# Side-chain substitutions at a nanobody interface with FlbT

The target was the flagellar protein FlbT from Rhodospirillales.

Target sequence: MPLKFTLRPGEKVIVNGAVIGRGEEPGSFYLFNKANFLRGREVMKEEKADTIEKKLYLIIQLIYLFPEDAPGNLEKFEIILAETMRHRPDSLTELTEVARLVHSGDYYRALKATAKLF

Starting nanobody, numbered sequentially: EVQLVESGGGLVQPGGSLRLSCVGSGRDYRFYPMGWYRQAPGQEPEFLARIYVSGFLKYADSVKGRFTISRDLAKSTVYLQMDYLKPEDTAVYYCNALSYPPKDNAWGQGTQVTVSS

Backbone model:
Amino acid sequence: MPLKFTLRPGEKVIVNGAVIGRGEEPGSFYLFNKANFLRGREVMKEEKADTIEKKLYLIIQLIYLFPEDAPGNLEKFEIILAETMRHRPDSLTELTEVARLVHSGDYYRALKATAKLF
Amino acid sequence: EVQLVESGGGLVQPGGSLRLSCVGSGRDYRFYPMGWYRQAPGQEPEFLARIYVSGFLKYADSVKGRFTISRDLAKSTVYLQMDYLKPEDTAVYYCNALSYPPKDNAWGQGTQVTVSS
């Protein structure tokens, strides 16, 4: 089934690394194929990633949106994950689940799980 | 701060095997990615292998298939099994623990490996 979505004025989405914004006309959009989809409100900007949890989100986001760079970014993910575990020992269960999702390629769910640590 | 001590180096003939050990102490090092590097005189340090907290492994192409990294969390020890050793493997071998940011990385003192007839 295609994913249907709408955009509010000024709202953007990222689809496979491309940024799509709404024109003047209102309307609905359909995604007919699986894509690396992220709404603008879900995007972590580099300048906003001022905590280790947000830096963890940001690296997962880069892996999700830019798979050509994934080998290097997966290594950075591992380093930031380890630091997050040292910073948040009471969240090891949650961080282990984030790692499981990343290693299985389920990056969108990994992003959602990471955001709960904010 | 994590403190690291390597051991297991020595003289070995070409084609032989050697197992290096790196014992960690101090902070809870199980949450540090652990790795091995080597440096021959006059050369830049060379990355060899790393084991990450998640269990993910990385090897340099120059040692894939010959070297194996592993760890024993109960003993706070990481190992480098080195098989089919060549004279070109002669170097001082270092273990390290990665931190974030990188300036806080920890290094051992090194152990000499010499591969010669």

All structures and binding effects described here were computed, and experiments might show otherwise.

## The CDR1 and CDR3 contacts

The first step combined Phe31→Tyr in CDR1 with Tyr100→Ser in CDR3. Phe31 had lain against target Met85, Arg86 and Leu92, its backbone hydrogen-bonded to Arg86, while Tyr100 had covered target Ile52, Lys55, Ile79, Ile80 and Glu83. Predicted binding stayed about where it was, and the starting sequence remained the working design. Tyr31 preserved the contacts of Phe31, but Ser100 only grazed Glu83. The contacts did not explain why losing so much packing cost so little.

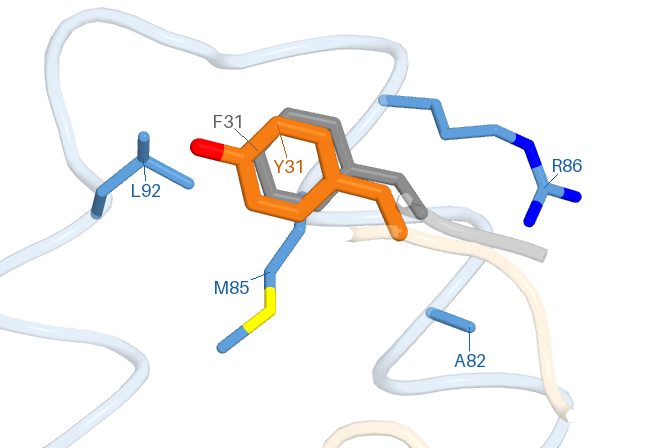
Phe31→Tyr beside target Met85, Arg86 and Leu92, with the old side chain in gray, the new one in orange and target residues in blue. In every panel, a dashed line is a polar contact in that particular model; only those that persist from model to model count as bonds in the text.

Next came Tyr32→Pro and Ser54→Tyr. Tyr32 had rested on target Arg86, and Ser54, in CDR2, had hydrogen-bonded to target Glu78. Bearing these substitutions, the binder was predicted to bind less strongly. Pro32 merely brushed target Ala82, while Tyr54 reached target Met85, Thr96 and Ala99, hydrogen-bonding to Thr96. The backbone bond from binder Phe31 to Arg86 disappeared, suggesting that CDR1 had shifted.

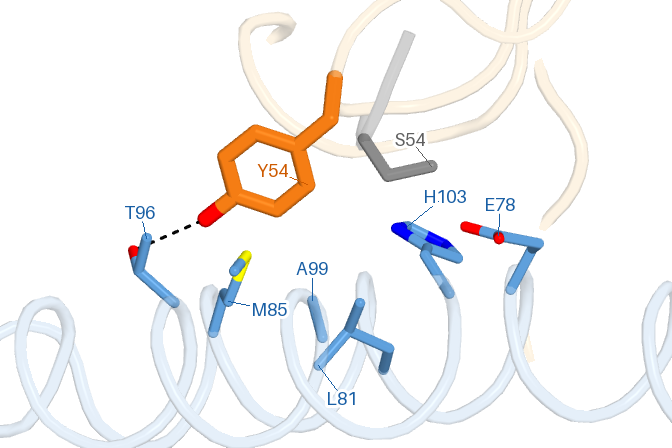
Ser54→Tyr among target Glu78, Met85, Thr96 and Ala99.

Tyr52→Lys and Tyr100→Gly followed. Tyr52, in CDR2, had packed against target Glu75 and Glu78 and hydrogen-bonded to the former, and Tyr100 had covered the patch around target Ile79. With both applied, predicted binding was greatly reduced, and no reliable bound arrangement emerged. Lysine might seem suited to two glutamates, but its charge apparently could not make up for removing two rings.

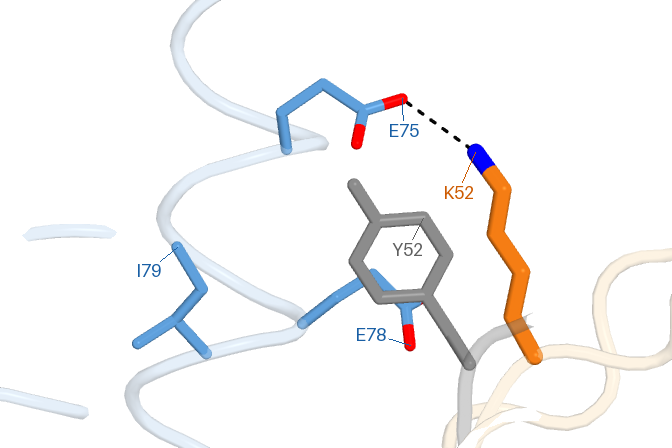
Tyr52→Lys near target Glu75, Glu78 and Ile79.

Phe31→Arg and Tyr32→Gly replaced both CDR1 rings that had contacted target Arg86. For this pair, modelled binding got worse. Arg31 barely reached target Ala82 and Leu92, and Gly32 only skimmed Ala82 and Arg86. A positive side chain was probably ill suited to a largely nonpolar site bordered by arginine, and glycine offered no replacement surface.

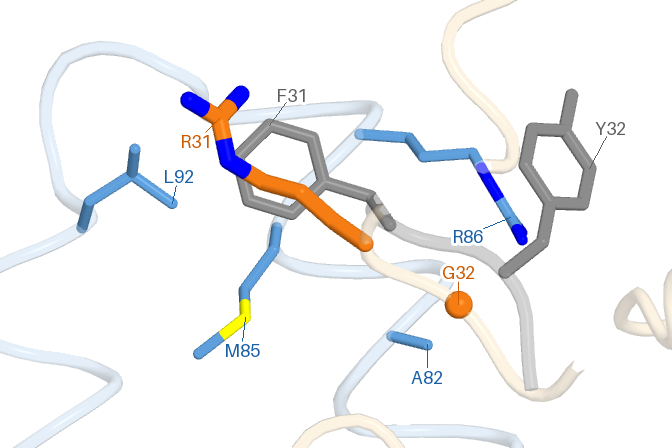
Phe31→Arg and Tyr32→Gly beside target Ala82, Met85, Arg86 and Leu92.

Tyr32→Leu and Tyr100→Val put aliphatic groups in place of the rings on target Arg86 and the Ile79 patch. The resulting binder was predicted to bind much less strongly. Leu32 and Val100 kept only marginal contact with Arg86 and Ile79, respectively, although binder Asp28 now met Arg86. Since serine at position 100 had been tolerated alongside Tyr31, losing the ring at position 32 may have mattered considerably.

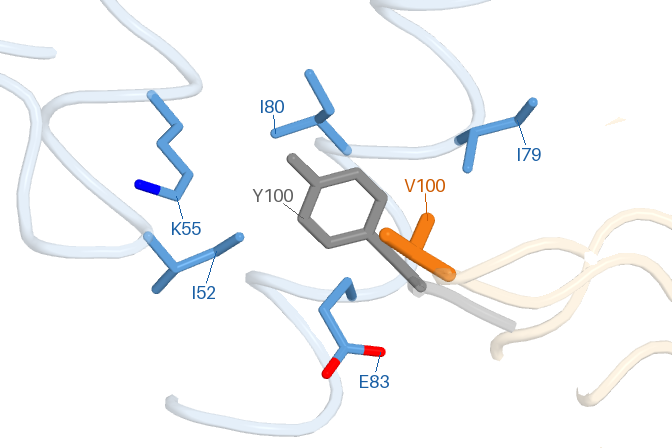
Tyr100→Val near target Ile52, Lys55, Ile79, Ile80 and Glu83.

## CDR2 and the target's glutamates

The next step paired Tyr32→Phe, at the contact with target Arg86, with Tyr52→Val, at the contact with target Glu75 and Glu78. With these applied, binding was predicted to weaken. Phe32 still lay on Arg86, but Val52 reached only Glu78, and binder Ser54 lost its hydrogen bond to that residue. Valine was probably too short to span both glutamates, though the missing hydroxyl at position 32 may also have counted.

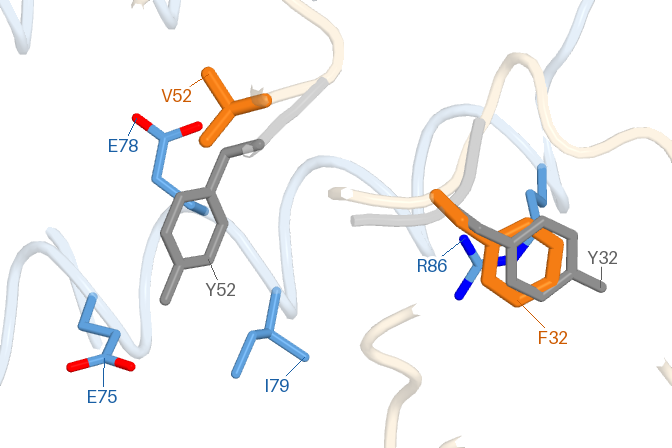
Tyr52→Val and Tyr32→Phe with target Glu75, Glu78, Ile79 and Arg86.

Tyr52→Phe and Phe56→Met both lay in CDR2, where Tyr52 had bridged target Glu75 and Glu78 and Phe56 had leaned on Glu78. Here predicted binding got better, and the variant became the working design. Phe52 packed on both glutamates without the hydrogen bond, and Met56 retained the Glu78 contact. The ring at position 52 thus seemed more important than its hydroxyl. Flexible methionine may have fitted more easily, but neither substitution could be credited alone.

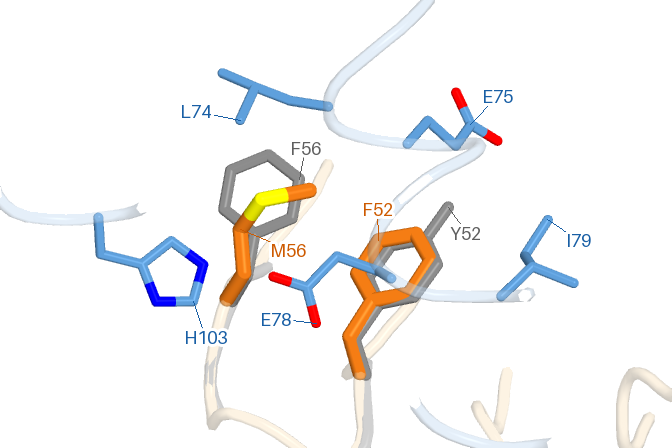
Tyr52→Phe and Phe56→Met near target Leu74, Glu75, Glu78 and His103.

## The surface around target Met85 and Arg86

Tyr32→Val was then combined with Ser99→Val in CDR3. Tyr32 had packed on target Arg86, whereas Ser99 had lightly touched Arg86 and target Ile79. Bearing two valines, the binder was expected to bind far less strongly. Val32 scarcely met Arg86, Val99 made no stable contact, and binder Arg27 came close to the like-charged Arg86. Lost ring packing and electrostatic repulsion were both plausible causes.

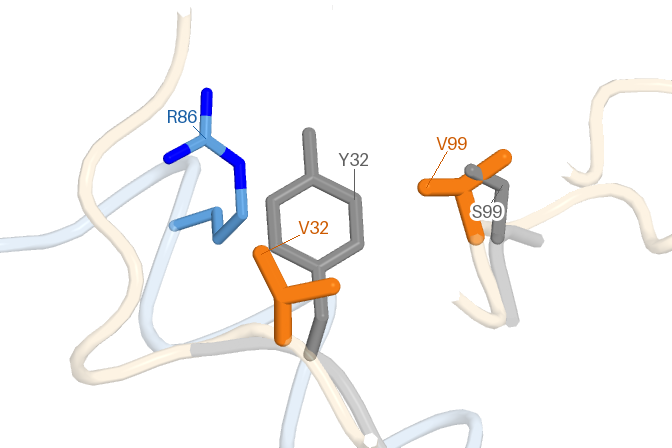
Ser99→Val and Tyr32→Val near target Arg86.

Phe31→Ile and Ser99→Ala altered the contact with target Met85, Arg86 and Leu92 and the light touch on target Ile79 and Arg86. With these applied, modelled binding was reduced. Ile31 kept the contacts of Phe31, Ala99 grazed Arg86, and binder Met56 gained target Leu74 and His103. However, binder Leu98 left Ile79, and Tyr100 left target Ile52 and Lys55, so looser CDR3 packing may have outweighed the gains.

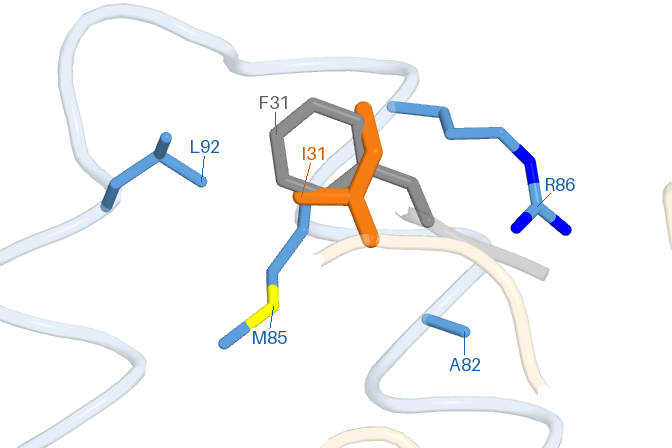
Phe31→Ile beside target Met85, Arg86 and Leu92.

Phe31→Leu and Ser99→Gly revisited those positions, again replacing the ring on target Met85, Arg86 and Leu92 and the serine near Ile79. For this combination, predicted binding improved, and both substitutions entered the working design. Leu31 gave up Leu92 but held Met85, Arg86 and the backbone bond. Gly99 remained peripheral, and binder Met56 gained target His103. Glycine may have let CDR3 settle more comfortably, although its effect could not be separated from leucine's.

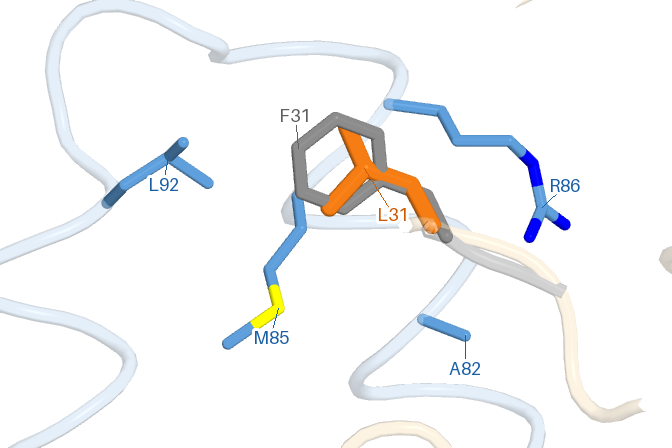
Phe31→Leu beside target Met85, Arg86 and Leu92.

Leu31→Met and Tyr100→Ile came next. Leu31 had packed on target Met85 and Arg86, and Tyr100 now covered target Ile52, Ile79, Ile80 and Glu83. The substituted binder was predicted to bind less strongly. Met31 reproduced the leucine contacts, but Ile100 retained only Ile79 and Glu83, and binder Ser54 and Met56 both lost target His103. The interface appeared to have loosened at both CDR2 and CDR3.

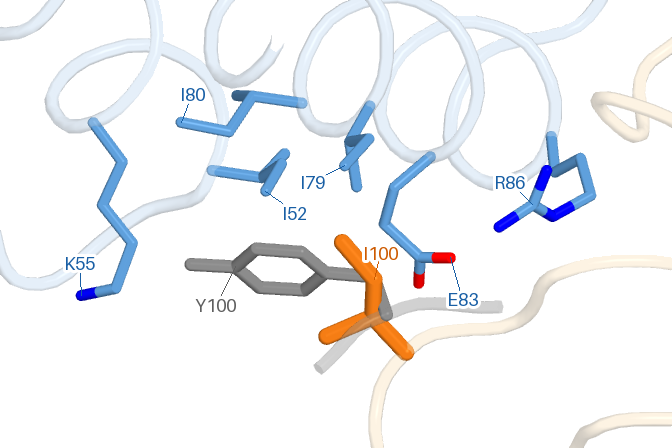
Tyr100→Ile near target Ile52, Ile79, Ile80 and Glu83.

Leu31→Trp and Ser54→Tyr enlarged two residues: the leucine on target Met85 and Arg86, and the serine that now hydrogen-bonded to both target Glu78 and His103. With both applied, predicted binding fell sharply. Trp31 extended to target Pro89 but lacked the backbone bond to Arg86. Tyr54 packed on target Leu81, Met85, Ala99 and His103 without either serine hydrogen bond. The added bulk apparently did not repay the lost polar interactions.

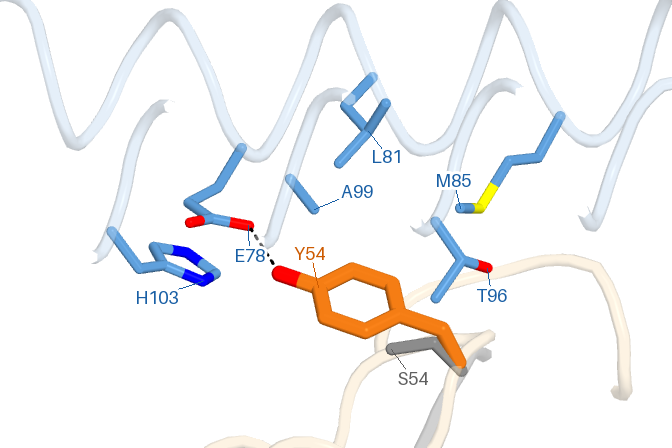
Ser54→Tyr near target Glu78, Leu81, Met85, Ala99 and His103, with the previous binder superimposed on the new pose.

## CDR3 and the neighbouring loops

Tyr100→Phe and Pro102→Ile both fell in CDR3. Tyr100 had covered target Ile52, Ile79, Ile80 and Glu83, while Pro102 had made no lasting contact. Modelled binding got worse with this pair. Phe100 retained only Glu83, Ile102 stayed off the target, and binder Val53 gained target Ala82. Either the missing hydroxyl or the loss of proline's rigidity could have repositioned the loop.

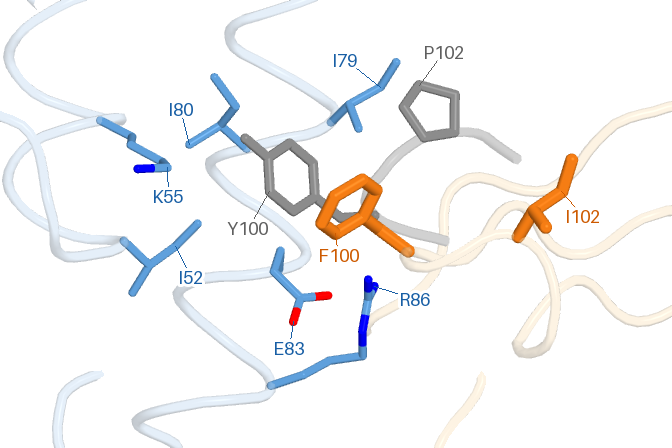
Tyr100→Phe and Pro102→Ile with target Ile52, Ile79, Ile80 and Glu83.

Leu31→Tyr was then paired with Ser54→Tyr, changing the contact with target Met85 and Arg86 and the hydrogen bonds to target Glu78 and His103. Bearing both tyrosines, the binder was predicted to bind less strongly. Tyr31 packed on Met85 and target Leu92 and kept the backbone bond. Tyr54 hydrogen-bonded to target Thr96, but binder Val53 lost Met85 and Met56 lost His103, suggesting displacement of its neighbours. This variant differed from the more heavily penalized Trp31 variant only at position 31, so tryptophan was the poorer fit in this setting.

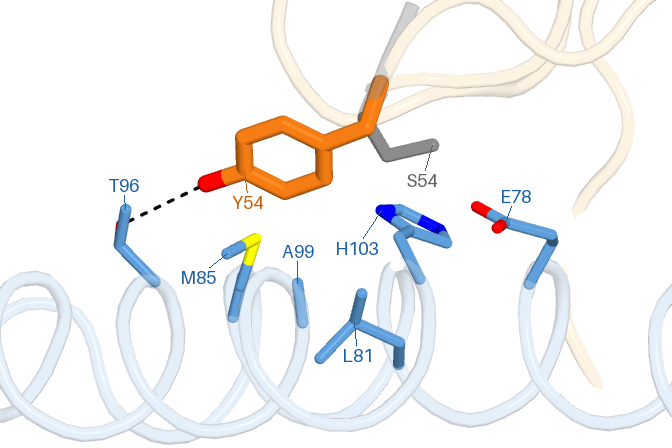
Ser54→Tyr among target Glu78, Met85, Thr96, Ala99 and His103.

Pro33→Tyr and Gly99→Glu replaced the CDR1 proline resting on target Ala82 and the glycine skimming target Ile79 and Arg86. With these applied, expected binding was severely reduced, and the binder could not be placed with confidence. Both larger residues may have crowded the target helix, and glutamate would also have brought negative charge toward an already acidic surface.

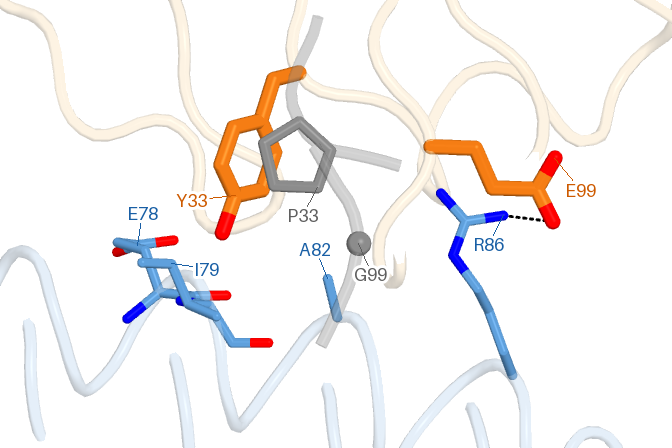
Pro33→Tyr and Gly99→Glu near target Glu78, Ile79, Ala82 and Arg86.

Leu31→Phe restored the original residue at target Met85 and Arg86, while Pro33→Lys changed the contact with target Ala82. For this pair, predicted binding became far worse, with no dependable pose. Because Phe31 had been accommodated earlier, lysine was the likelier cause. A long, charged chain would plausibly fit poorly where compact proline had met alanine.

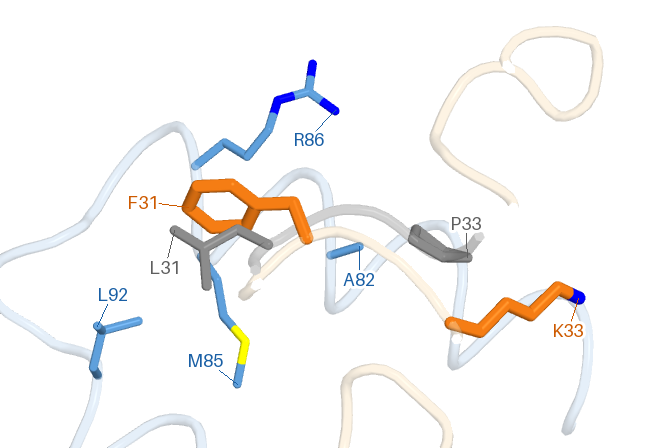
Leu31→Phe and Pro33→Lys near target Ala82, Met85, Arg86 and Leu92.

Phe52→Tyr and Ser54→Lys altered the ring on target Glu75 and Glu78 and the serine bonded to Glu78 and target His103. So substituted, the binder was predicted to bind much less strongly, and its placement was uncertain. Tyr52 had fitted in the starting design, which cast suspicion on Lys54. Despite the nearby glutamate, lysine was probably too long to substitute for serine's short hydrogen bonds.

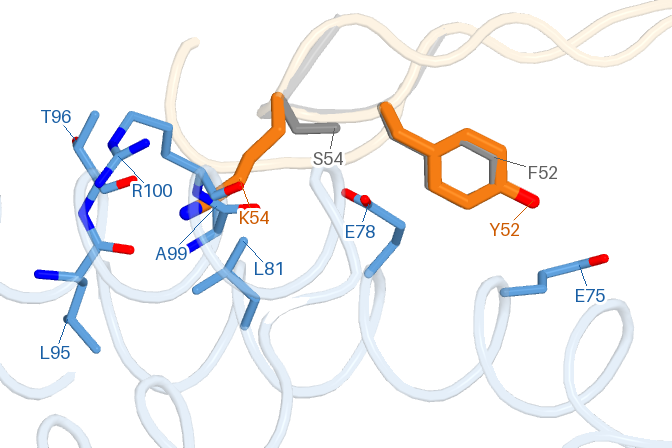
Phe52→Tyr and Ser54→Lys near target Glu75, Glu78, Leu81 and Ala99, with the variant superimposed on the earlier design's pose.

Phe52→His and Tyr100→Leu changed the rings on the target's Glu75–Glu78 pair and Ile79 patch. With both applied, modelled binding was reduced. His52 packed on both glutamates and hydrogen-bonded to Glu75, while Leu100 kept target Ile79, Ile80 and Glu83 but missed Ile52. Binder Ser54 and Met56 again lost target His103. The recovered hydrogen bond apparently did not offset these losses.

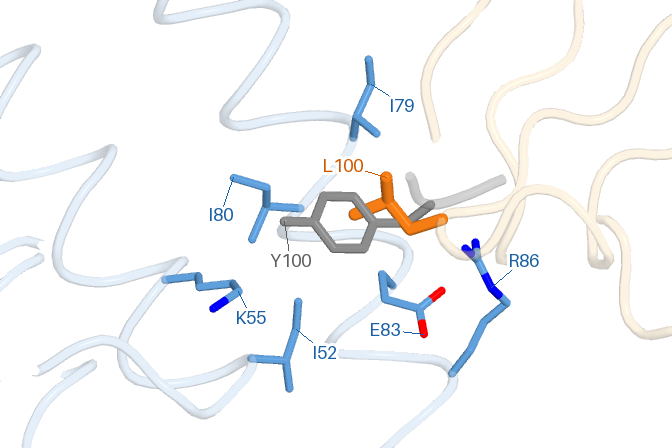
Tyr100→Leu near target Ile52, Ile79, Ile80 and Glu83.

Tyr32→Phe and Gly99→Leu replaced the tyrosine on target Arg86 and the glycine close to Arg86 and target Ile79. For these substitutions, predicted binding got worse. Phe32 stayed on Arg86, and Leu99 only brushed Ile79. The contacts offered little explanation, though the lost hydroxyl or reduced CDR3 flexibility could have contributed.

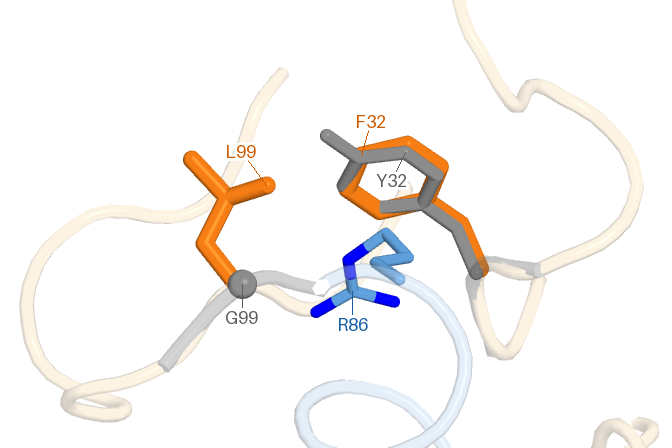
Tyr32→Phe and Gly99→Leu near target Arg86.

## The interface as a whole

The best design carried Phe31→Leu, Tyr52→Phe, Phe56→Met and Ser99→Gly. It was predicted to bind far better than the starting nanobody, although its modelled interface was only moderately certain.

Final sequence: EVQLVESGGGLVQPGGSLRLSCVGSGRDYRLYPMGWYRQAPGQEPEFLARIFVSGMLKYADSVKGRFTISRDLAKSTVYLQMDYLKPEDTAVYYCNALGYPPKDNAWGQGTQVTVSS

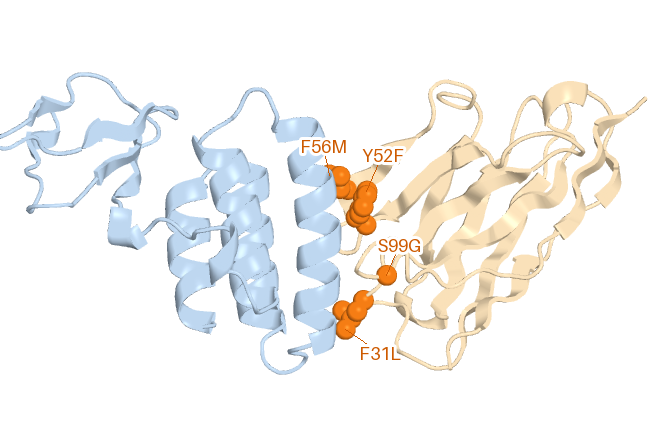
The final complex, with the target in pale blue, the binder in pale orange and side chains that differ from the start as orange spheres.

The predictions favored a binder lying along the FlbT helix from Glu75 to Arg86, though paired substitutions left individual preferences tentative. In CDR1, they favored a moderately sized nonpolar residue, leucine, at position 31, packing on target Met85 and bonding through its backbone to Arg86. Tyr32 covered Arg86, and compact Pro33 met target Ala82. Every variant that replaced either fared worse.

In CDR2, the preferred arrangement placed Phe52 across target Glu75 and Glu78, Val53 on Met85, and a small hydrogen-bonding Ser54 and flexible Met56 against Glu78 and His103. Binder Lys58, which was never varied, formed a salt bridge with Glu75. In CDR3, glycine was favored at position 99, between Leu98 on target Ile79 and Tyr100 on the isoleucine-rich patch. Tyrosine gave the broadest coverage there, although one variant with serine suffered no evident penalty.

The predictions argued against bulky residues at binder positions 33, 54 and 99, tryptophan at 31, and loss of the rings at 32 and 52. They also disfavored new positive charges at 31, 33, 52 and 54, even beside the target's glutamates.